Q: The target is a DUF3263 domain-containing protein from Nocardia, possibly just one domain of it: MNRHENDILEFATAWAPYGGNDAEAFVRFGLSSREFHTRLLRLLCSPAARILANTTVARLRAQCVDRLEHR

The starting design is a 93-residue minibinder: PFPKPRLLEKSMDSIGDNKYVKLVLKDEDSGKTLYVAMEFYKKDGEWKSKSVLIIADENDEILDAMLVDAELDENGILTIRDKEGNILARTKV

In silico complex, binder last:
């Protein structure tokens, strides 16, 4: 996992209790909601997510599915 | 479609009453990687599922993401269909 991907995961984890923060994701990463959550979901499917608690992974996965469903 | 998908990784988790399956496939014809995230949950006494397919190129750069219907039968055969019913990938996992 490169530094950019690690930054995405840390950001998503920090904002997960609040349901995410699409405006701040755009400011920090230049990514639309769809782009951010597609990259996040891929990271959640990768070994990088093994360091996260299962409940955090489940919360972030649900957030990603919700954002991708409602685009 | 992805005519020759090969399973690279499979994991399954249960959290509460929900079940989550993560699959990574490589299509040997196109060289693309398929990330499949499946969620199984109960609603009104029935099992439901939501699944997302992420498609990446040979450099693992994301090409697309879409909601899909992913079914895993009792013989371990995974079938992934788009929302129009077209089979995108089918393989034993």
């Amino acid at each position: 996992m490169n530094r950019h991907e690690n930054d995405i995961l840390e950001f998503a984890t920090a904002w997960a209790p609040y349901g995410g923060n699409d405006a701040e994701a755009f400011v920090r990463f230049g990514l639309s909601s769809r782009e951010f959550h597609t990259r996040l979901l891929r990271l959640l499917c990768s070994p990088a997510a093994r360091i996260l608690a299962n409940t955090t992974v489940a919360r972030l996965r649900a957030q990603c599915v919700d954002r991708l469903e409602h685009r | 479609p992805f005519p020759k998908p090969r399973l690279l990784e499979k994991s399954m988790d249960s959290i509460g009453d929900n079940k989550y399956v993560k699959l990574v496939l490589k299509d040997e014809d196109s060289g693309k990687t398929l990330y499949v995230a499946m969620e199984f949950y109960k609603k009104d006494g029935e099992w439901k599922s939501k699944s997302v397919l992420i498609i990446a190129d040979e450099n693992d750069e994301i090409l697309d993401a879409m909601l899909v219907d992913a079914e895993l039968d009792e013989n371990g055969i995974l079938t992934i269909r788009d929302k129009e019913g077209n089979i995108l990938a089918r393989t034993k996992v």

How does it sit on the target?

A: All structures and binding effects here are computed predictions, and none has been checked by experiment. The binder lays five strands and a loop against the target's helices. Binder A37, V52 and I54 gather around target L41, while binder Y35, I54, D60 and I62 surround target R42. Binder I15, Y20 and K22 meet the target around L44, N54, A58 and R61. Elsewhere, binder K50 pairs with target E69, and binder D64 with target R34.

Q: What does Y20T, on the binder's second strand, do?

A: It ranks lower than the start, which remains the parent, the design that each variant is built from and compared with. The tyrosine rests against target R61, and with threonine the complex has no reliable predicted arrangement. The large ring may be needed in this sequence context.

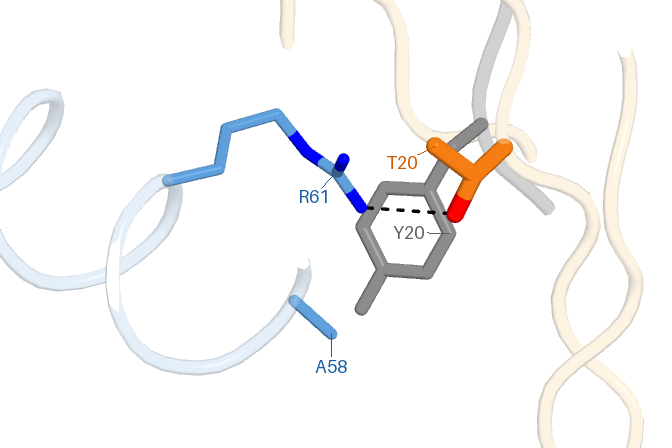
Y20T beside target A58 and R61, with the old side chain gray, the new one orange and target residues blue. Each close-up shows one of several predicted models, with close polar atoms joined by dashes; the text follows the consensus of the predictions, so the two can differ.

Q: What about A65W, on the fifth strand?

A: That variant ranks far lower. Binder A65 touches target T38 and hydrogen-bonds through its backbone to target R34. No dependable placement emerges with tryptophan, which is plausibly too bulky for a spot where the backbone comes so close.

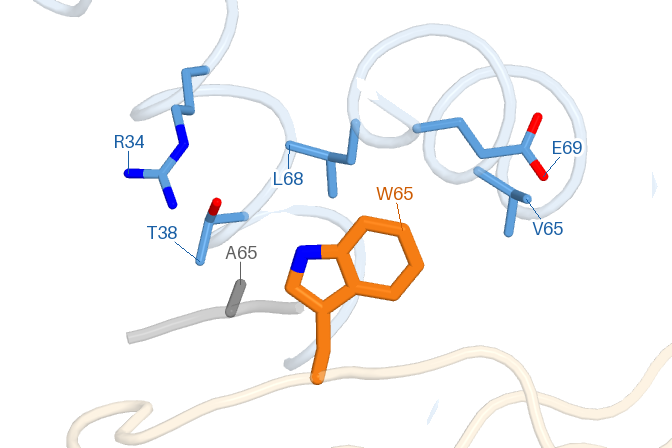
A65W with target R34, T38, V65, L68 and E69.

Q: And V24K, on the second strand?

A: It also ranks far lower. Binder V24 has no consistent contact with the target, and the variant's position is uncertain, so contacts don't explain the result. A long, charged side chain may disturb a nonpolar patch of the sheet.

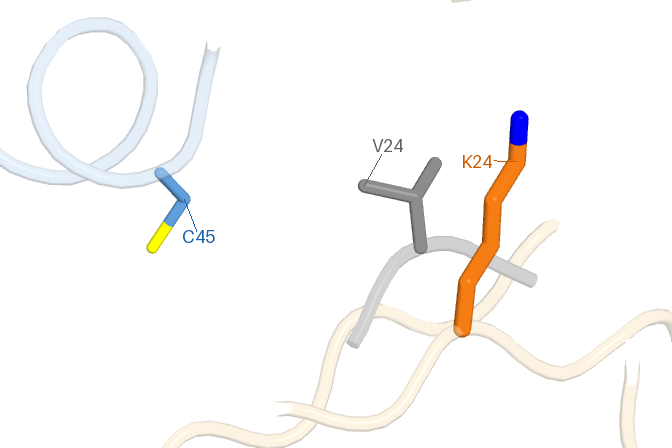
V24K near target C45.

Q: How does K22A, on the same strand, fare?

A: It ranks far higher and becomes the parent. The lysine hydrogen-bonds to the backbone of target L44, but also holds its positive charge near target R61. Alanine sits against target C45, as binder V24 now does. Binder S11 gains a hydrogen bond to target R61 and binder D13 reaches target N54, while binder Y20 and I15 lose those respective partners. Relief from repulsion and crowding probably outweighs the lost bond.

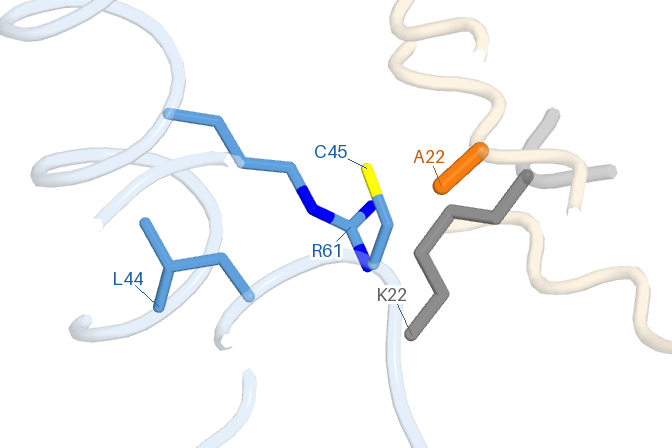
K22A among target L44, C45 and R61.

Q: What happens with I62L, in the binder's loop?

A: The variant ranks far lower than the K22A parent. Leucine touches target T38, R39 and R42 just as isoleucine does, so the partners offer no explanation. The site may be sensitive to where the side chain branches.

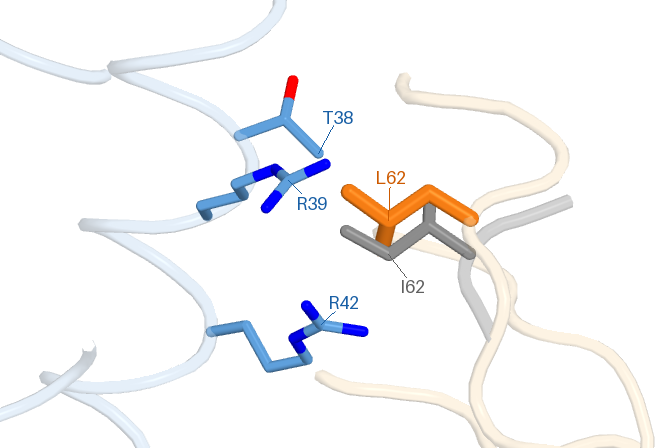
I62L against target T38, R39 and R42.

Q: And Y35R, on the third strand?

A: This ranks far lower too. The tyrosine lies against target R42 and C45, and the arginine variant cannot be placed with confidence. A likely cause is the exchange of a flat packing surface for a positive charge beside the target's own arginine.

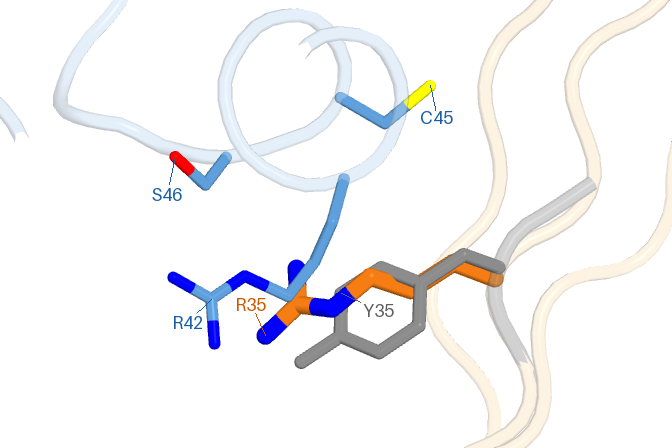
Y35R with target R42, C45 and S46.

Q: Back in the loop, what does I62W give?

A: It gives a far lower rank. Isoleucine's fit against target T38, R39 and R42 is replaced by an uncertain complex. Taken with leucine, this suggests that the position needs a particular shape as well as hydrophobicity.

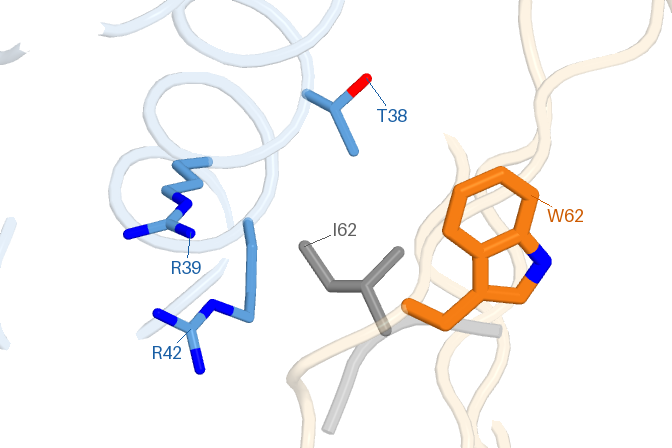
I62W beside target T38, R39 and R42.

Q: How about K50L, on the fourth strand?

A: It ranks lower. Leucine still touches target V65 and E69 but cannot form lysine's salt bridge to the glutamate, and binder V52 loses contact with target V65. Lysine seems to suit this spot because it offers both a nonpolar stem and a charged tip.

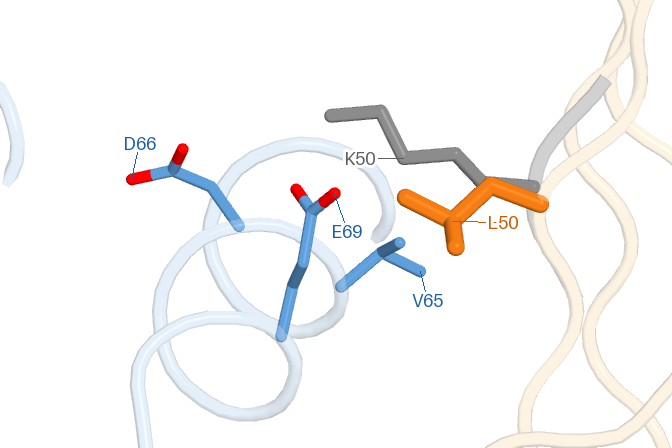
K50L facing target V65, D66 and E69.

Q: What comes of E39V, on the third strand?

A: The variant ranks higher, so E39V joins K22A in the parent. The glutamate only grazes target A62 and V65, whereas valine settles against V65. A compact, nonpolar residue that favors strands is presumably a better match for that uncharged patch of helix.

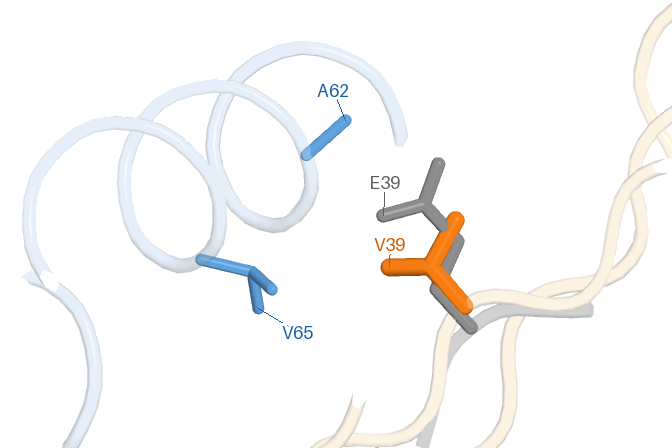
E39V next to target A62 and V65.

Q: And D60N, in the loop?

A: Its rank is about the same, and the parent keeps D60. The backbone hydrogen bond to target R42 survives, while the side chain's salt bridge becomes a hydrogen bond. Binder K50 also gains a salt bridge to target D66. A neutral polar group appears to be an adequate partner for this arginine.

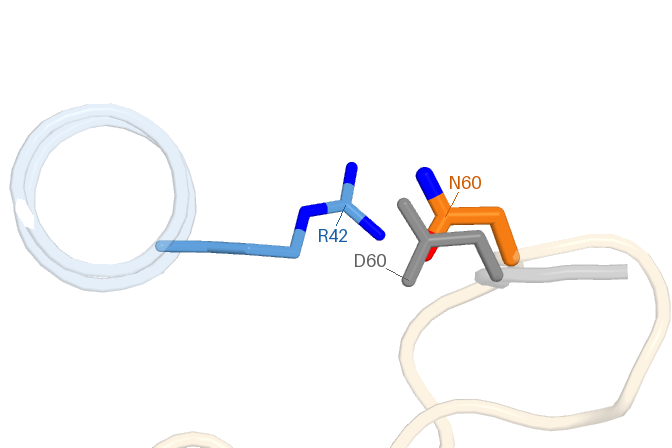
D60N with target R42.

Q: What does Y41R, on the third strand, do?

A: It ranks higher, making the parent K22A/E39V/Y41R. The tyrosine has no lasting contact with the target, but arginine lies against target A62 and forms a salt bridge with target D66, as binder K50 now does too. Binder Y20 trades target A58 for R61 and a hydrogen bond to the L44 backbone, and binder I15 leaves target T55. Matching the target's acidic patch is the likeliest benefit.

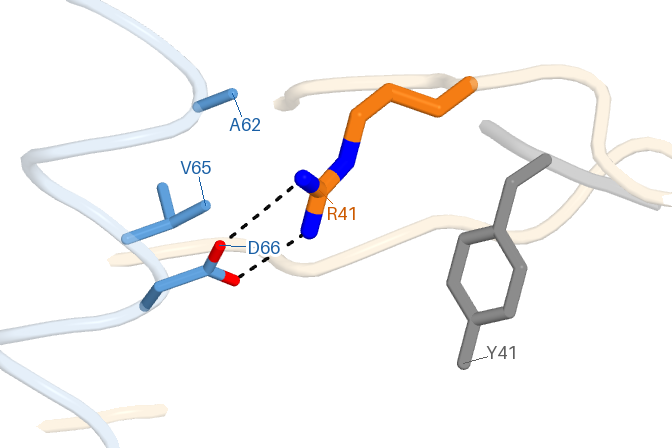
Y41R alongside target A62, V65 and D66.

Q: How does I54N, on the fourth strand, compare?

A: It ranks far lower. Binder I54 spans target T38, L41 and R42, and no trustworthy complex is predicted with asparagine. A polar amide is costly to bury and probably cannot replace that hydrophobic packing.

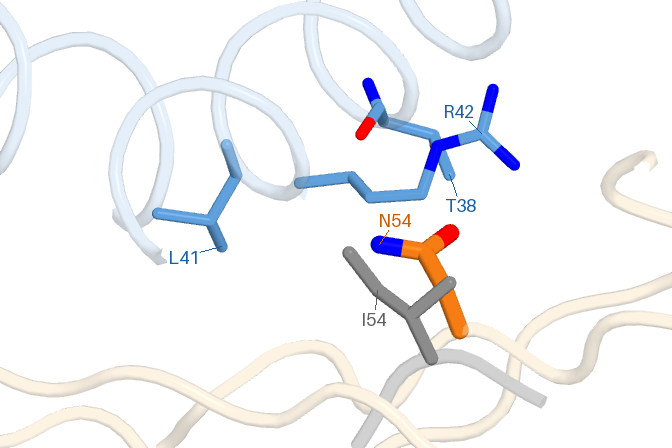
I54N, with the variant laid onto the parent's pose, beside target T38, L41 and R42.

Q: What if the binder's new arginine is changed, with R41F?

A: The design ranks lower, so arginine stays. Phenylalanine keeps neither the contact with target A62 nor the salt bridge to target D66, and binder K50 loses its bridge to D66 as well. Binder Y20 and I15 return to their earlier contacts, and binder S11 gains a hydrogen bond to target R61. Neither aromatic residue engages the target steadily here, which points to charge and reach as the useful features.

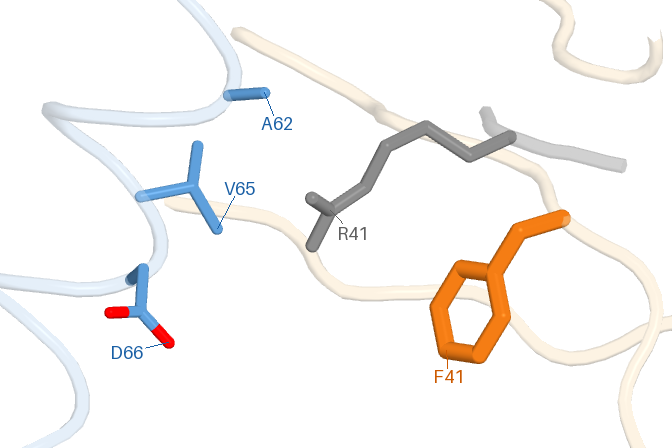
R41F near target A62, V65 and D66.

Q: And A37L, also on the third strand?

A: That one ranks lower. Leucine keeps alanine's contact with target L41 and adds target R61. However, binder V39 loses target V65, binder R41 loses its bridge to target D66, and binder Y20 gives up its bond to target L44 while gaining A58. The extra bulk may prop the surfaces apart.

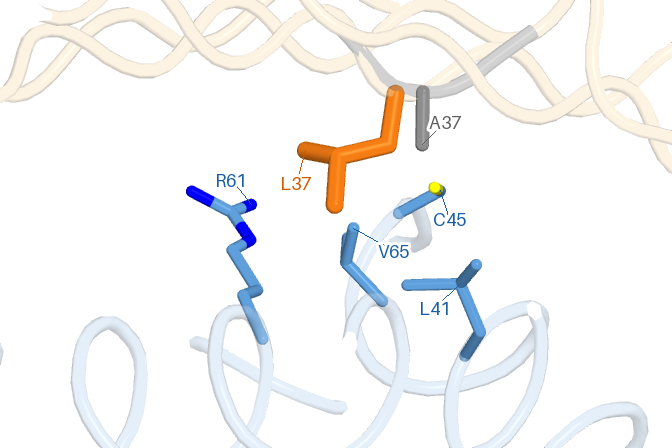
A37L amid target L41, C45, R61 and V65.

Q: What about V39I, a little further along?

A: Isoleucine ranks lower than valine. Both touch target R61 and V65 in this background, but the variant lacks the hydrogen bond from binder Y20 to target L44 and the salt bridge from binder K50 to target D66. The position seems to favor a nonpolar side chain only if it is small.

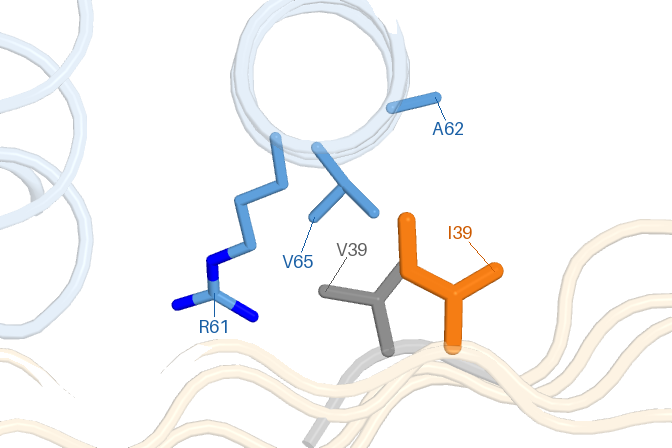
V39I with target R61, A62 and V65.

Q: How does S11I, on the first strand, turn out?

A: It ranks far lower. Serine only brushes target R50 in the parent, and isoleucine finds no stable partner. The binder shifts, its R41 and K50 lose their bridges to target D66, and K50 also leaves target V65. A larger, nonpolar residue here apparently upsets the seating of distant parts of the sheet.

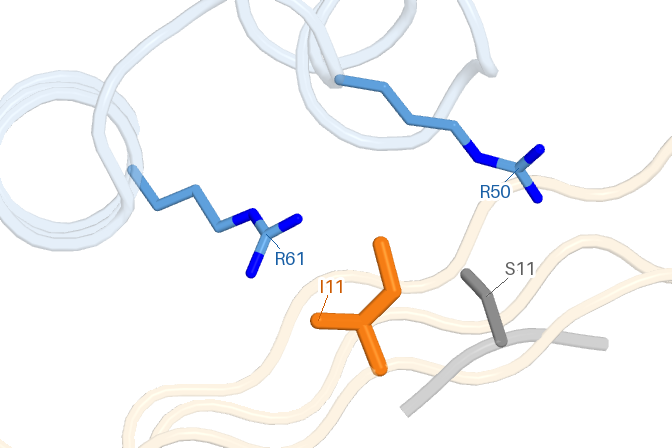
S11I near target R50 and R61.

Q: And E9P, on that same strand?

A: The result is a far lower rank. Glutamate forms a salt bridge with target R50, while proline makes no persistent contact. Binder Y20 loses its bond to target L44, though binder I15 regains target T55. Proline also lacks the backbone NH used in strand pairing, so both lost charge and a distorted strand could contribute.

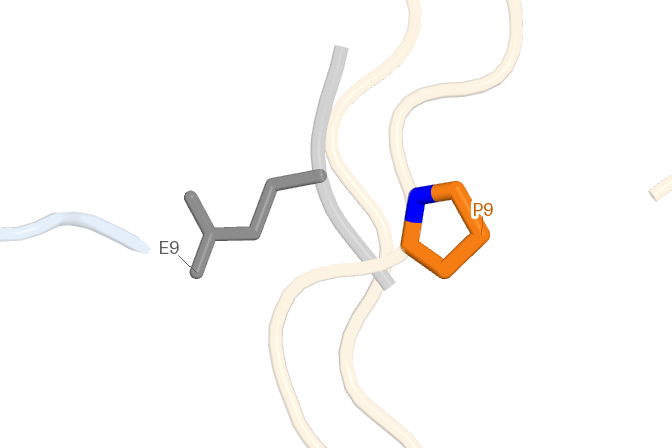
E9P, with the parent laid onto the variant's pose and no target residue close enough to draw.

Q: What does D60N do in the current parent?

A: Again the rank is essentially unchanged, and aspartate stays. Asparagine keeps the backbone hydrogen bond to target R42 and replaces the salt bridge with a side-chain hydrogen bond. This time nothing is gained elsewhere, which strengthens the inference that the charge is dispensable.

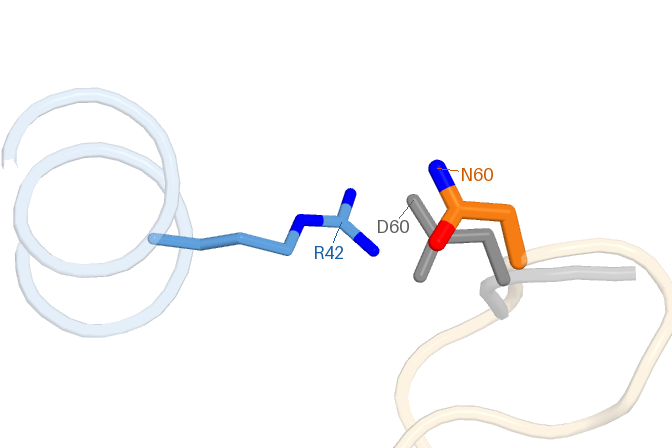
D60N beside target R42.

Q: And Y20T in the current parent?

A: Here it ranks higher and is carried forward. Tyrosine touches target R61 and hydrogen-bonds to the backbone of target L44. Threonine instead nestles against target A58 and R61 and hydrogen-bonds to that arginine. Binder S11 also bonds to target R61, and binder D13 meets target N54 and V57, although binder I15 loses target N54 and binder L67 loses target L68.

The same substitution ranks lower in the starting design, so its value depends on context. Perhaps the smaller residue helps once the rest of the sheet is well seated, but no variant isolates which of K22A, E39V and Y41R makes the difference.

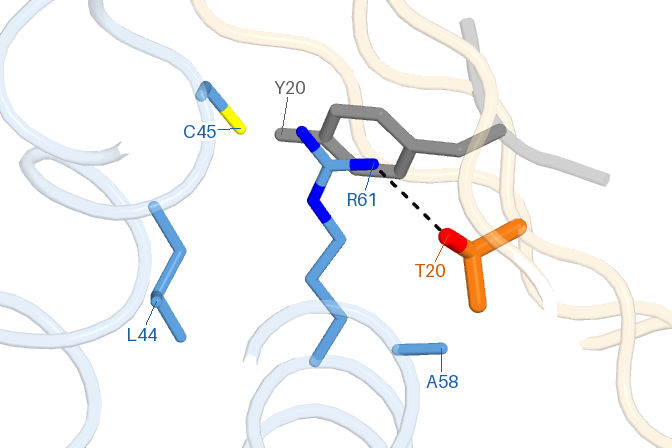
Y20T with target L44, C45, A58 and R61.

Q: Which design ranks highest overall?

A: Y20T/K22A/E39V/Y41R, which ranks far higher than the start and has a confidently predicted interface. Its sequence is: PFPKPRLLEKSMDSIGDNKTVALVLKDEDSGKTLYVAMVFRKKDGEWKSKSVLIIADENDEILDAMLVDAELDENGILTIRDKEGNILARTKV

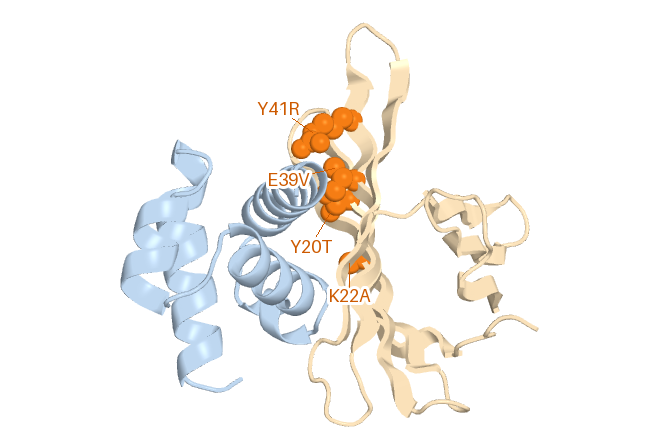
The whole complex, with the target pale blue, the binder pale orange and the side chains of Y20T/K22A/E39V/Y41R as orange spheres.

Q: So what does this target want from a binder?

A: The predictions favor a closely fitted nonpolar center. Binder Y35, I54 and I62 cover the target helix bearing T38, L41, R42 and C45, and every replacement tried at those positions ranks far lower. Nearby, the binder does best with small residues: alanine at 22, 37 and 65, and valine at 24 and 39.

Around that center, the models favor complementary polar groups. Binder R41 and K50 supply positive charge to the target's D66 and E69 patch, and binder E9 pairs with target R50. Binder S11, D13 and, in the final background, T20 offer short polar partners to target R61. At binder position 60, either aspartate or asparagine serves target R42.

For predicted binding, the things to avoid are positive charge beside target R42 or R61, polar or charged residues in the nonpolar center, proline at binder position 9, and added bulk where the sheet already lies close to the helices.